Side-chain swaps in a minibinder against a BLUF domain protein

The starting design is a 63-residue minibinder that lays its first helix and first strand against a BLUF domain-containing protein from Alphaproteobacteria. All structures and outcomes here are computed, so each verdict reflects a predicted interface and not an assay.

Target: MLCRLLYVSRISDAAAANLPHAMEEILVVSARRNTPDAVTGLLLADGASFVQVLEGPDARVIACYERILQDQRHHDIRLRSLASIDERSFPRWSMCGLTLSDLEDKLLAASDIAFELREADPGALLQHLEGLAARHARQLDAAHAKLVAASSSSGRASPTV

Starting design: MPDELTDRQILKAALEALRFVEETGNLPVEAVFFPDGNDVIARVYRRGSDEILEEYRARLPPD

Backbone model:
């Protein structure tokens, strides 16, 4: 069954102290693990909270979420929804990330930021993530390509030209 | 144990409910999770319906 899982969490103080580094570590490991499992998604950090969407085969999505529950870079993890889906909303990235402080400070000033990530309706939260991904798709594509290259250390397909 | 379900067990229950409804129907289903004090409630819906198909309650682990 193709599914989508959505959760929110609080970023640990240690991770928040150097959030770009923490994000890079999470994204590299996620891209490496998610690619063979056909798991895709998006990770959003607003400085205090993570919001993440995972899409893929249900057993693989659940296994991914169970590893996420043990990650020390966040706590107070709240599952928001689990849905069966006909097609993915985030098909292009085994994992990619956005930090609102870098990208969305200017955009959120123009959009409704009364939207509390931890309290938001799951459907509205998903639509928000879809909008962010669409607006930043070129940047996410480029960042994801670099992450996949970095996480794939052996058996490379790219040099076969 | 008096804690009927853990947070992992509620996820498993919701997943099994989704698989069953999808196998017997042709429409997507969703489990939505609500905090309730020290508990979490999972409600399973068929897409296009507000009717609760299944409901589960789990005790969250202490901090």
């Amino acid at each position: 069954m193709l599914c989508r899982l959505l959760y929110v969490s609080r970023i640990s103080d240690a991770a928040a102290a150097n959030l770009p580094h923490a994000m890079e570590e999470i994204l590299v490991v996620s891209a490496r693990r998610n690619t063979p499992d056909a798991v895709t998604g998006l990770l959003l950090a607003d400085g205090a909270s993570f919001v993440q969407v995972l899409e893929g085969p249900d057993a693989r999505v659940i296994a991914c979420y169970e590893r996420i529950l043990q990650d020390q870079r966040h706590h107070d993890i709240r599952l928001r929804s689990l849905a069966s889906i006909d097609e993915r909303s985030f098909p292009r990235w085994s994992m990619c990330g956005l930090t609102l402080s870098d990208l969305e400070d200017k955009l959120l000033a123009a959009s409704d930021i009364a939207f509390e990530l931890r309290e938001a309706d799951p459907g509205a939260l998903l639509q928000h993530l879809e909008g962010l991904a669409a607006r930043h798709a070129r940047q996410l594509d480029a960042a994801h390509a670099k992450l996949v290259a970095a996480s794939s250390s052996s058996g490379r397909a790219s040099p076969t030209v | 144990m008096p804690d009927e379900l853990t947070d992992r067990q509620i996820l498993k229950a919701a997943l099994e409910a989704l698989r069953f409804v999808e196998e017997t129907g042709n429409l997507p289903v969703e489990a939505v999770f609500f905090p309730d004090g020290n508990d979490v409630i999972a409600r399973v819906y068929r897409r296009g319906s507000d009717e609760i198909l299944e409901e589960y309650r789990a005790r969250l682990p202490p901090d």

The binder's strand pairs with a target strand, with backbone hydrogen bonds from Val29, Ala31 and Phe33 to the target's Ser84, Leu82 and Arg80. Beside it, the binder's helix sets Leu11, Leu15 and Leu18 against a largely hydrophobic patch that includes the target's Met1, Ile62, Tyr65, Leu79 and Leu82. Each design is made from, and compared with, the best one so far, called the parent.

The complex with the binder bearing Glu30Ser and Arg47Tyr is likely looser than with the parent. Strand residue Glu30 rests on the target's Ala83, and loop residue Arg47 grazes its Ser84 and Asp86. The variant cannot be placed reliably, but shortening one side chain and removing a positive charge near an aspartate could both contribute.

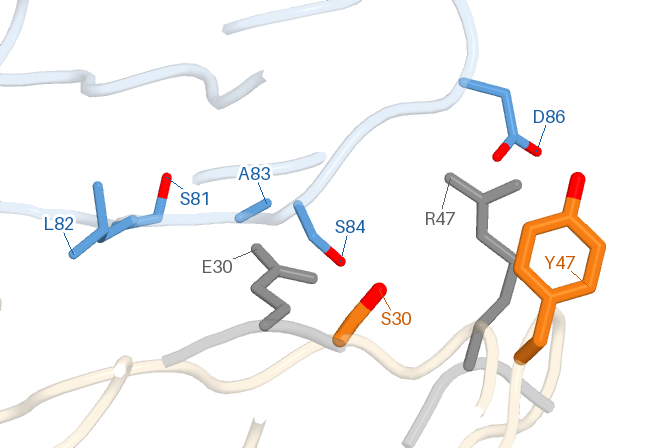
Arg47Tyr and Glu30Ser, laid onto the parent's pose near the target's Ala83, Ser84 and Asp86, with old side chains gray, new ones orange and target residues blue. Throughout, dashed lines are the polar contacts of just the one model drawn; the text counts only contacts that most of the models share.

Leu18Asn and Glu22Tyr in the binder's helix are expected to lower affinity sharply. In the parent, Leu18 nestles among the target's Met1, Leu82 and Ala83, while Glu22 lies against Met1. No dependable pose emerges, though a polar amide is plausibly a poor substitute for leucine in such nonpolar surroundings.

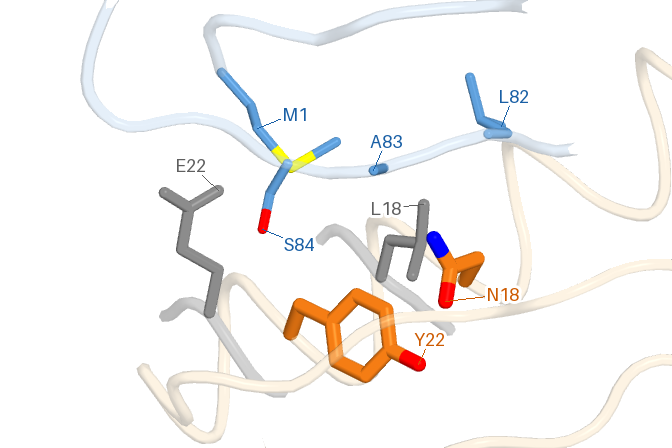
Leu18Asn and Glu22Tyr, laid onto the parent's pose near the target's Met1, Leu82 and Ala83.

For Glu22Ser, Ala31Val and Phe33Leu, the predicted outcome is a large loss of affinity. Glu22 touches the target's Met1, Ala31 pairs with its Leu82, and the Phe33 ring spreads over its Leu79, Arg80 and Ser81. Leucine may cover that stretch less well than a flat ring, but with the pose uncertain no swap can be singled out.

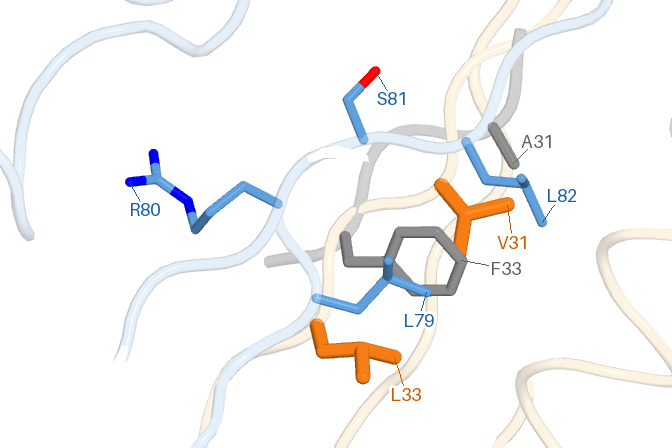
Phe33Leu and Ala31Val beside the target's Leu79, Arg80, Ser81 and Leu82.

In the variant with Val29Ala and Val32Ile, the modelled bond with the target is stronger than in the parent. Both lie in the binder's first strand. Ala29 keeps the hydrogen bonds to the target's Ser84, and Ile32 meets its Pro122 as valine did. The longer isoleucine may fit the proline more snugly, although the unchanged contacts do not explain the gain. Both swaps are carried forward.

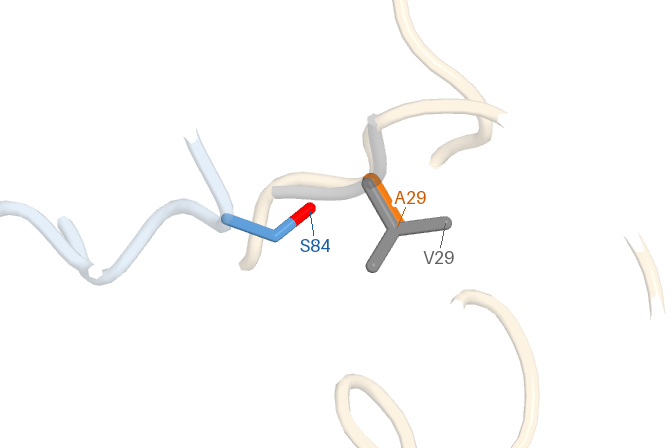
Val29Ala beside the target's Ser84.

With Glu30Asp and Ala31His, the complex is likely much looser than with the parent. These positions lie in the middle of the paired strand, against the target's Ala83 and Leu82. The new placement is unresolved; aspartate is a poor strand former, and a bulky, polar histidine may be hard to accommodate beside the leucine.

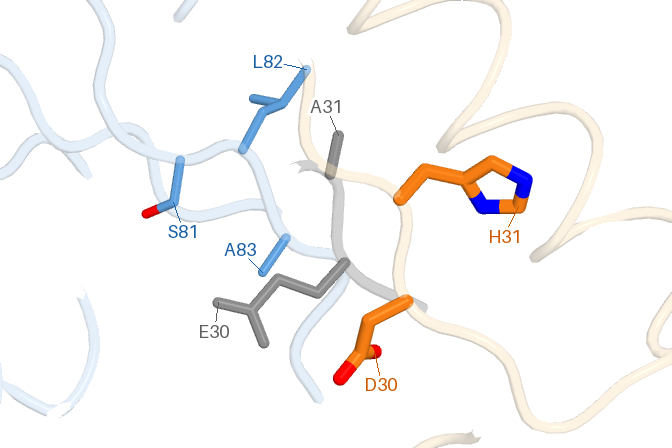
Ala31His and Glu30Asp, laid onto the parent's pose near the target's Ser81, Leu82 and Ala83.

Leu18Val and Phe33His are expected to weaken binding greatly, and they leave the binder's position in doubt. Valine has less reach than leucine toward the target's Met1 and Leu82, and histidine offers a smaller, more polar ring to its Leu79, Arg80 and Ser81. Both sites may need their hydrophobic bulk, although their effects cannot be separated here.

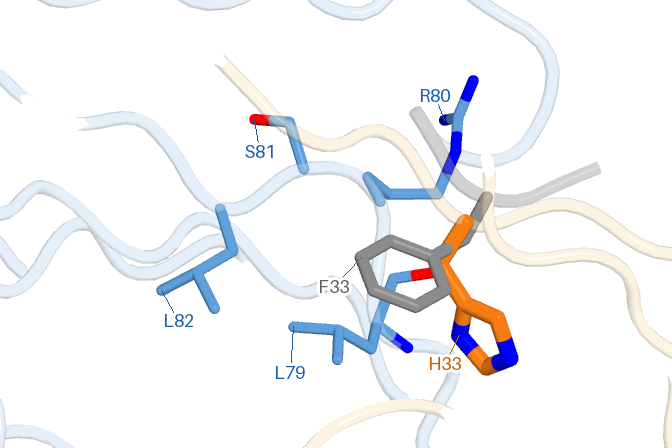
Phe33His, laid onto the parent's pose along the target's Leu79 to Leu82.

Arg8Lys, Leu11Arg and Ala31Leu bring a predicted steep loss of affinity. In the parent's helix, Arg8 only brushes the target's Glu66 and Gln70, whereas Leu11 sits against its Ile62, Tyr65 and Leu79. A charge in that hydrophobic patch could be costly, and leucine at 31 could crowd the target's Leu82, but there is no trustworthy pose to confirm either idea.

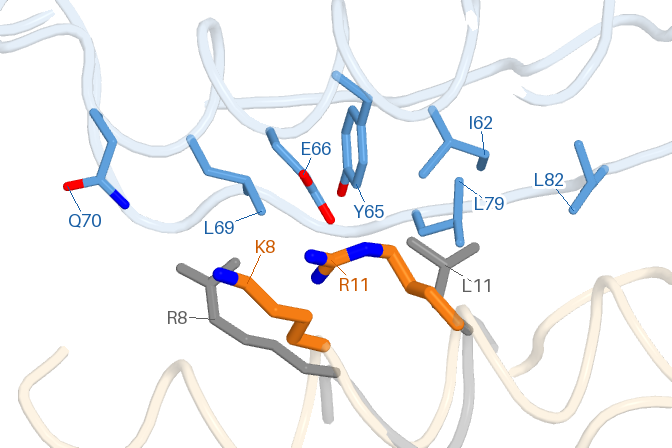
Leu11Arg and Arg8Lys near the target's Ile62, Tyr65, Glu66, Gln70 and Leu79.

In the variant with Glu22Arg and Thr24Ala, the computed bond is stronger than in the parent. Glu22, on the helix, touches the target's Met1 and hydrogen bonds to its Ser84, but lies close to the like charge of its Asp86. Arg22 keeps the Met1 contact and forms a salt bridge with Asp86. Turning repulsion into attraction is the likely explanation, as position 24 makes no lasting contact before or after. This design becomes the parent.

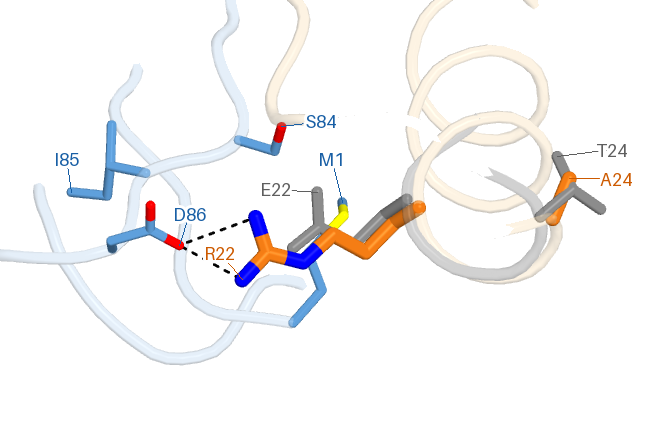
Glu22Arg and Thr24Ala, with the target's Met1, Ser84, Ile85 and Asp86.

The complex with the binder bearing Ala29Phe and Arg47Tyr is likely looser than with the parent. Phe29 retains the hydrogen bonds to the target's Ser84 and adds contact with its Met1, Leu82, Ala83 and Ser84, while Tyr47 merely skims Ser84. The binder shifts, however: its Leu11 leaves the target's Ile62 and Tyr65, and its Arg8 loses a salt bridge with Glu66. The ring may gain its contacts by displacing the helix, though Arg47Tyr was also part of an earlier loss.

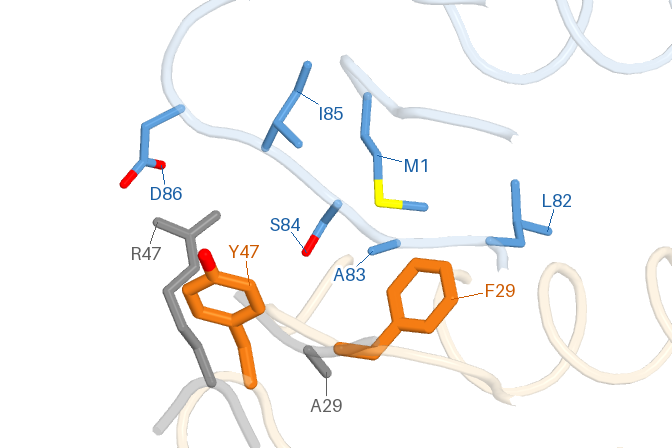
Ala29Phe and Arg47Tyr beside the target's Met1 and Leu82 to Asp86.

Leu15Arg, Glu30Ile and Glu54Asp are expected to lower affinity substantially. Leu15 lies on the target's Asp58, Ile62 and Leu82, whereas Arg15 keeps only Ile62 of these and forms a salt bridge with Glu66. Ile30 extends from the target's Ala83 to its Ser81, and position 54, in the binder's third strand, stays clear of the interface. The pose moves, drawing the binder's Leu11 off the target's Ile62 and Leu79. The new contacts look favorable in themselves and do not account for so large a loss.

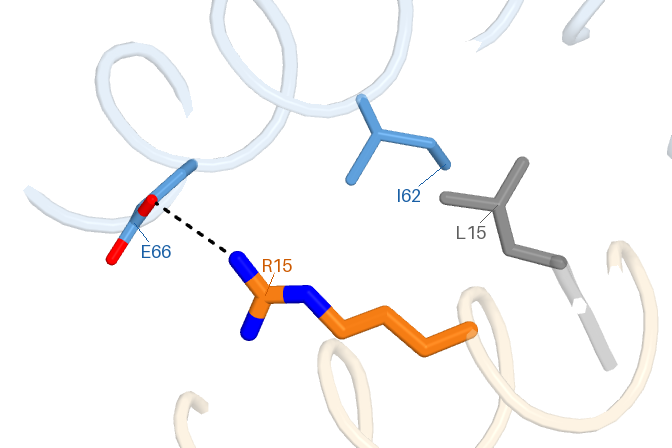
Leu15Arg near the target's Ile62 and Glu66, with the parent laid onto the new pose.

For Asp7Asn, Ala29Val and Ile32Val, the prediction is a large drop in affinity. Asn7, on the helix, gains a hydrogen bond to the backbone of the target's Ile77, and the two valines preserve the contacts with its Ser84 and Pro122. The contacts give no reason for the drop, but the design undoes the earlier favorable pair of strand swaps, which supports keeping them.

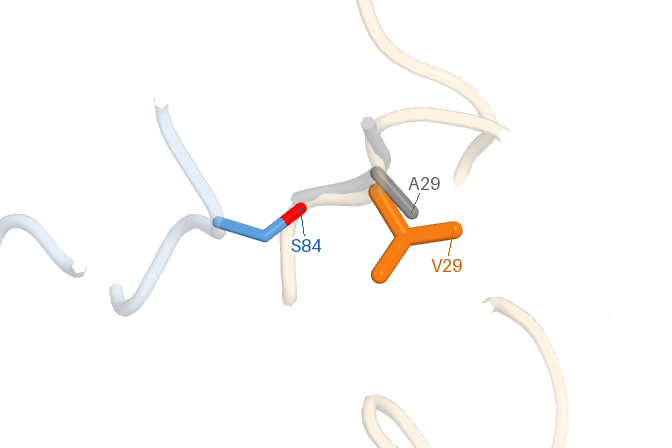
Ala29Val beside the target's Ser84.

In the variant with Leu15Arg, Glu30Ile and Ala31Val, the predicted bond is stronger than in the parent. Arg15 again bridges to the target's Glu66, Ile30 covers its Ser81 and Ala83, and Val31 adds side-chain contact with Leu82 to the backbone pairing. The binder shifts, bringing its Asp7 onto the target's Leu69 and its Ile10 onto Leu79. Val31 may make up for the contact with Leu82 that Leu15 supplied, which would help explain why it is useful here despite appearing in an earlier loss. This design also lacks the Glu54Asp of the previous Arg15 design, so valine cannot take sole credit. All three swaps pass into the parent.

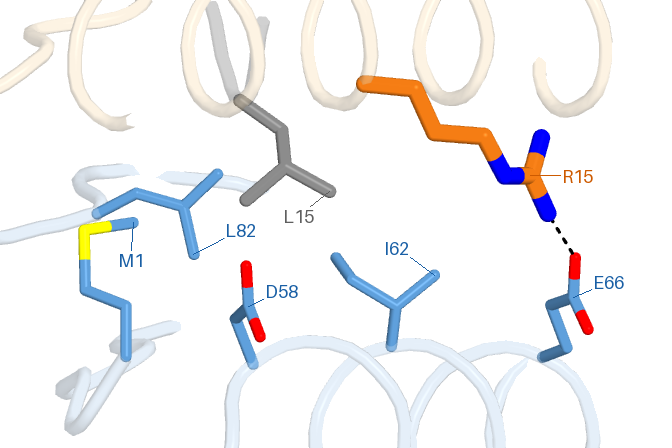
Leu15Arg with the target's Asp58, Ile62, Glu66 and Leu82.

With Val21Ile, Val31Ser and Ile32Leu, the complex is likely looser than with the parent. Ile21, on the helix, still touches the target's Met1, and Leu32 reaches its Ser81 as well as Pro122. Ser31 keeps the backbone hydrogen bond to the target's Leu82 but loses the side-chain contact, which suggests that a small hydrophobic group matters there.

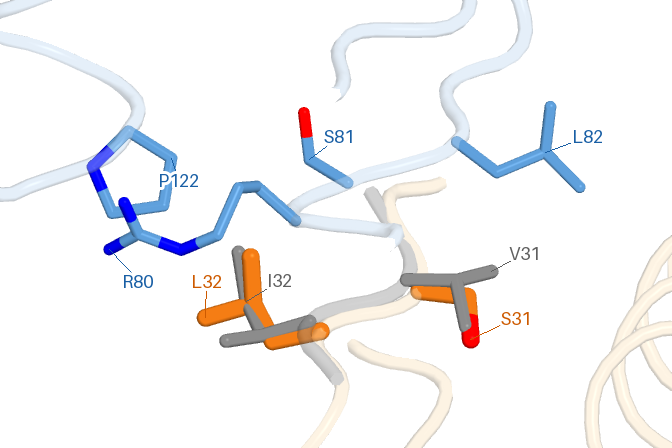
Val31Ser and Ile32Leu beside the target's Arg80, Ser81, Leu82 and Pro122.

Leu11Val, Phe34Glu and Glu54Asp are expected to cut affinity heavily. Leu11 now lies on the target's Tyr65, Glu66 and Leu69, while the shorter Val11 meets Ile62 and Tyr65. Farther along, the binder's Asn26, Leu27 and Val31 lose contacts with the target's Met1, Ser84 and Leu82, respectively. Positions 34 and 54 do not engage the target, so any effect of theirs is presumably indirect, perhaps through the binder's own sheet.

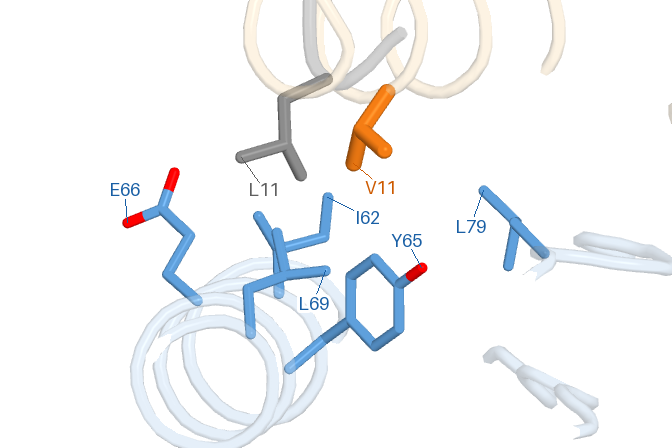
Leu11Val among the target's Ile62, Tyr65, Glu66, Leu69 and Leu79.

Asp7Ala and Ala13Leu give essentially no predicted change in affinity. Ala7 rests against the target's Leu69 as aspartate did, so the carboxylate seems dispensable, and helix position 13 stays out of contact with either side chain. The parent is retained.

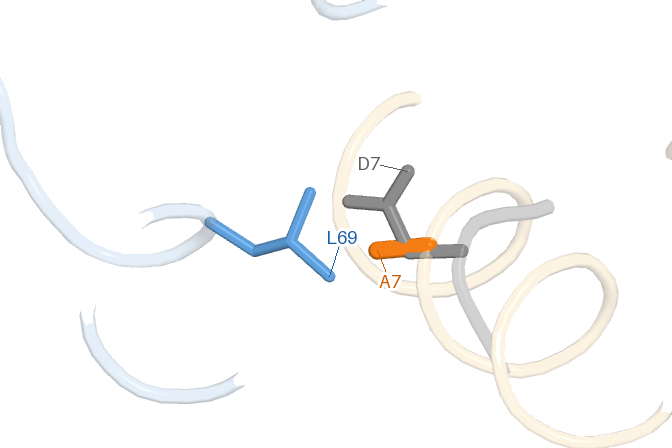
Asp7Ala beside the target's Leu69.

In the variant with Lys12Arg and Val21Ala, the modelled bond is far weaker than in the parent, and the pose is unreliable. Both sit on the helix, but only Val21 has a consistent partner, the target's Met1. Trimming it to alanine may leave a gap there, a more plausible cause than the conservative change at 12.

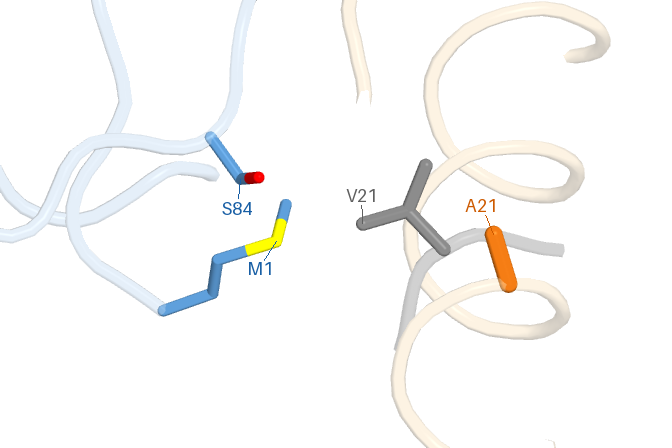
Val21Ala near the target's Met1 and Ser84.

The complex with the binder bearing Pro2Thr and Leu27Ala is likely much looser than with the parent. Position 2 has no stable contact in either form. Leu27, in the loop between helix and strand, hydrogen bonds through its backbone to the target's Ser84, and Ala27 does not. The binder's Asn26 also leaves the target's Met1, and its Ile30 leaves Ser81. Since alanine has the same backbone, the leucine side chain probably helps hold the loop in shape.

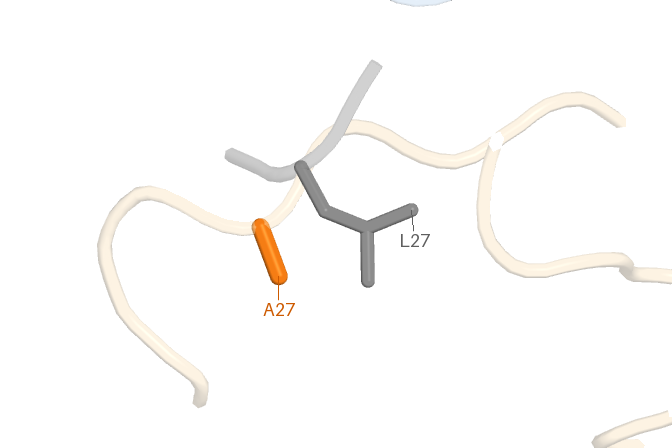
Leu27Ala, with no target residue close enough to be drawn.

Asp7Val, Ala14Ile and Arg47Phe are expected to reduce affinity markedly, with no clear placement of the binder. In the parent, Asp7 touches the target's Leu69, Ala14 just reaches its Leu79 and Leu82, and Arg47 forms a salt bridge with Asp86 and a hydrogen bond to the Ser84 backbone. Phenylalanine can make neither of the arginine's bonds, and isoleucine at 14 may wedge the helix away from the target.

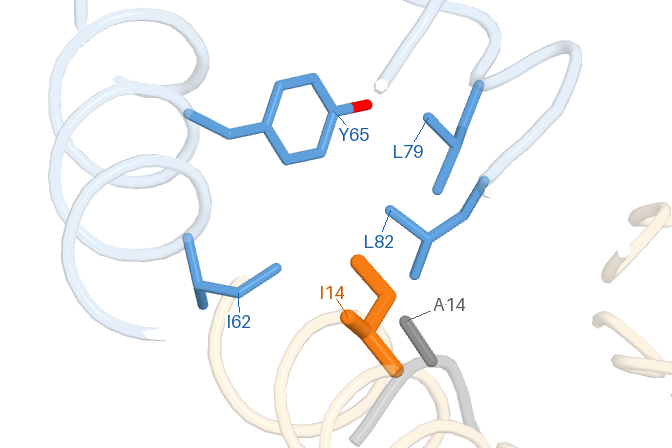
Ala14Ile near the target's Ile62, Tyr65, Leu79 and Leu82.

The best design overall carries Leu15Arg, Glu22Arg, Thr24Ala, Val29Ala, Glu30Ile, Ala31Val and Val32Ile. It is predicted to bind far better than the starting design, through a confidently modelled interface.

Final design: MPDELTDRQILKAAREALRFVREAGNLPAIVIFFPDGNDVIARVYRRGSDEILEEYRARLPPD

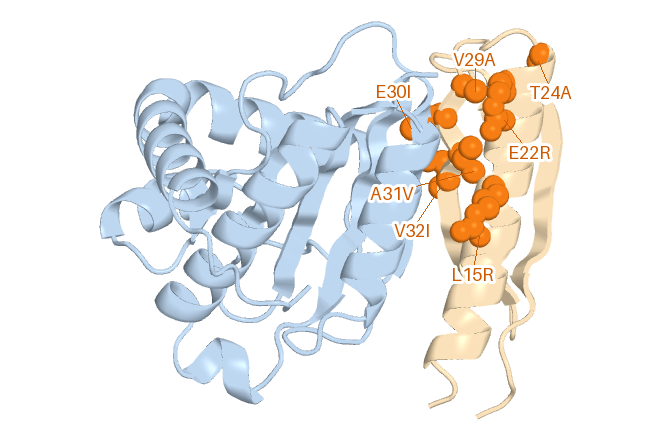
The final complex, with the target pale blue, the binder pale orange and side chains that differ from the start shown as orange spheres.

Against this target, the predictions favor a binder strand paired with the target's Arg80, Leu82 and Ser84 and lined with nonpolar side chains: alanine at 29, isoleucine at 30 and 32, valine at 31 and phenylalanine at 33. On the binder's helix they favor leucine at 11 against the target's Tyr65 and Leu69, leucine at 18 against its Met1, Ile62 and Leu82, and valine at 21 against Met1, with Leu27 kept in the following loop. Around this core they favor arginines facing acidic groups. In the final pose, the binder's Arg15 pairs with the target's Glu66, Arg47 with Asp86, and Arg22, having changed partners, with Asp58.

The predictions disfavor smaller or polar replacements at binder positions 11, 18 and 33, alanine at 21 or 27, bulky groups at 14, 29 or 31, and aromatic rings in place of Arg47. Glu54Asp also appears only in designs with large predicted losses. Because the swaps always come in groups, these preferences are best read as features of a combination, with no single residue shown to be responsible.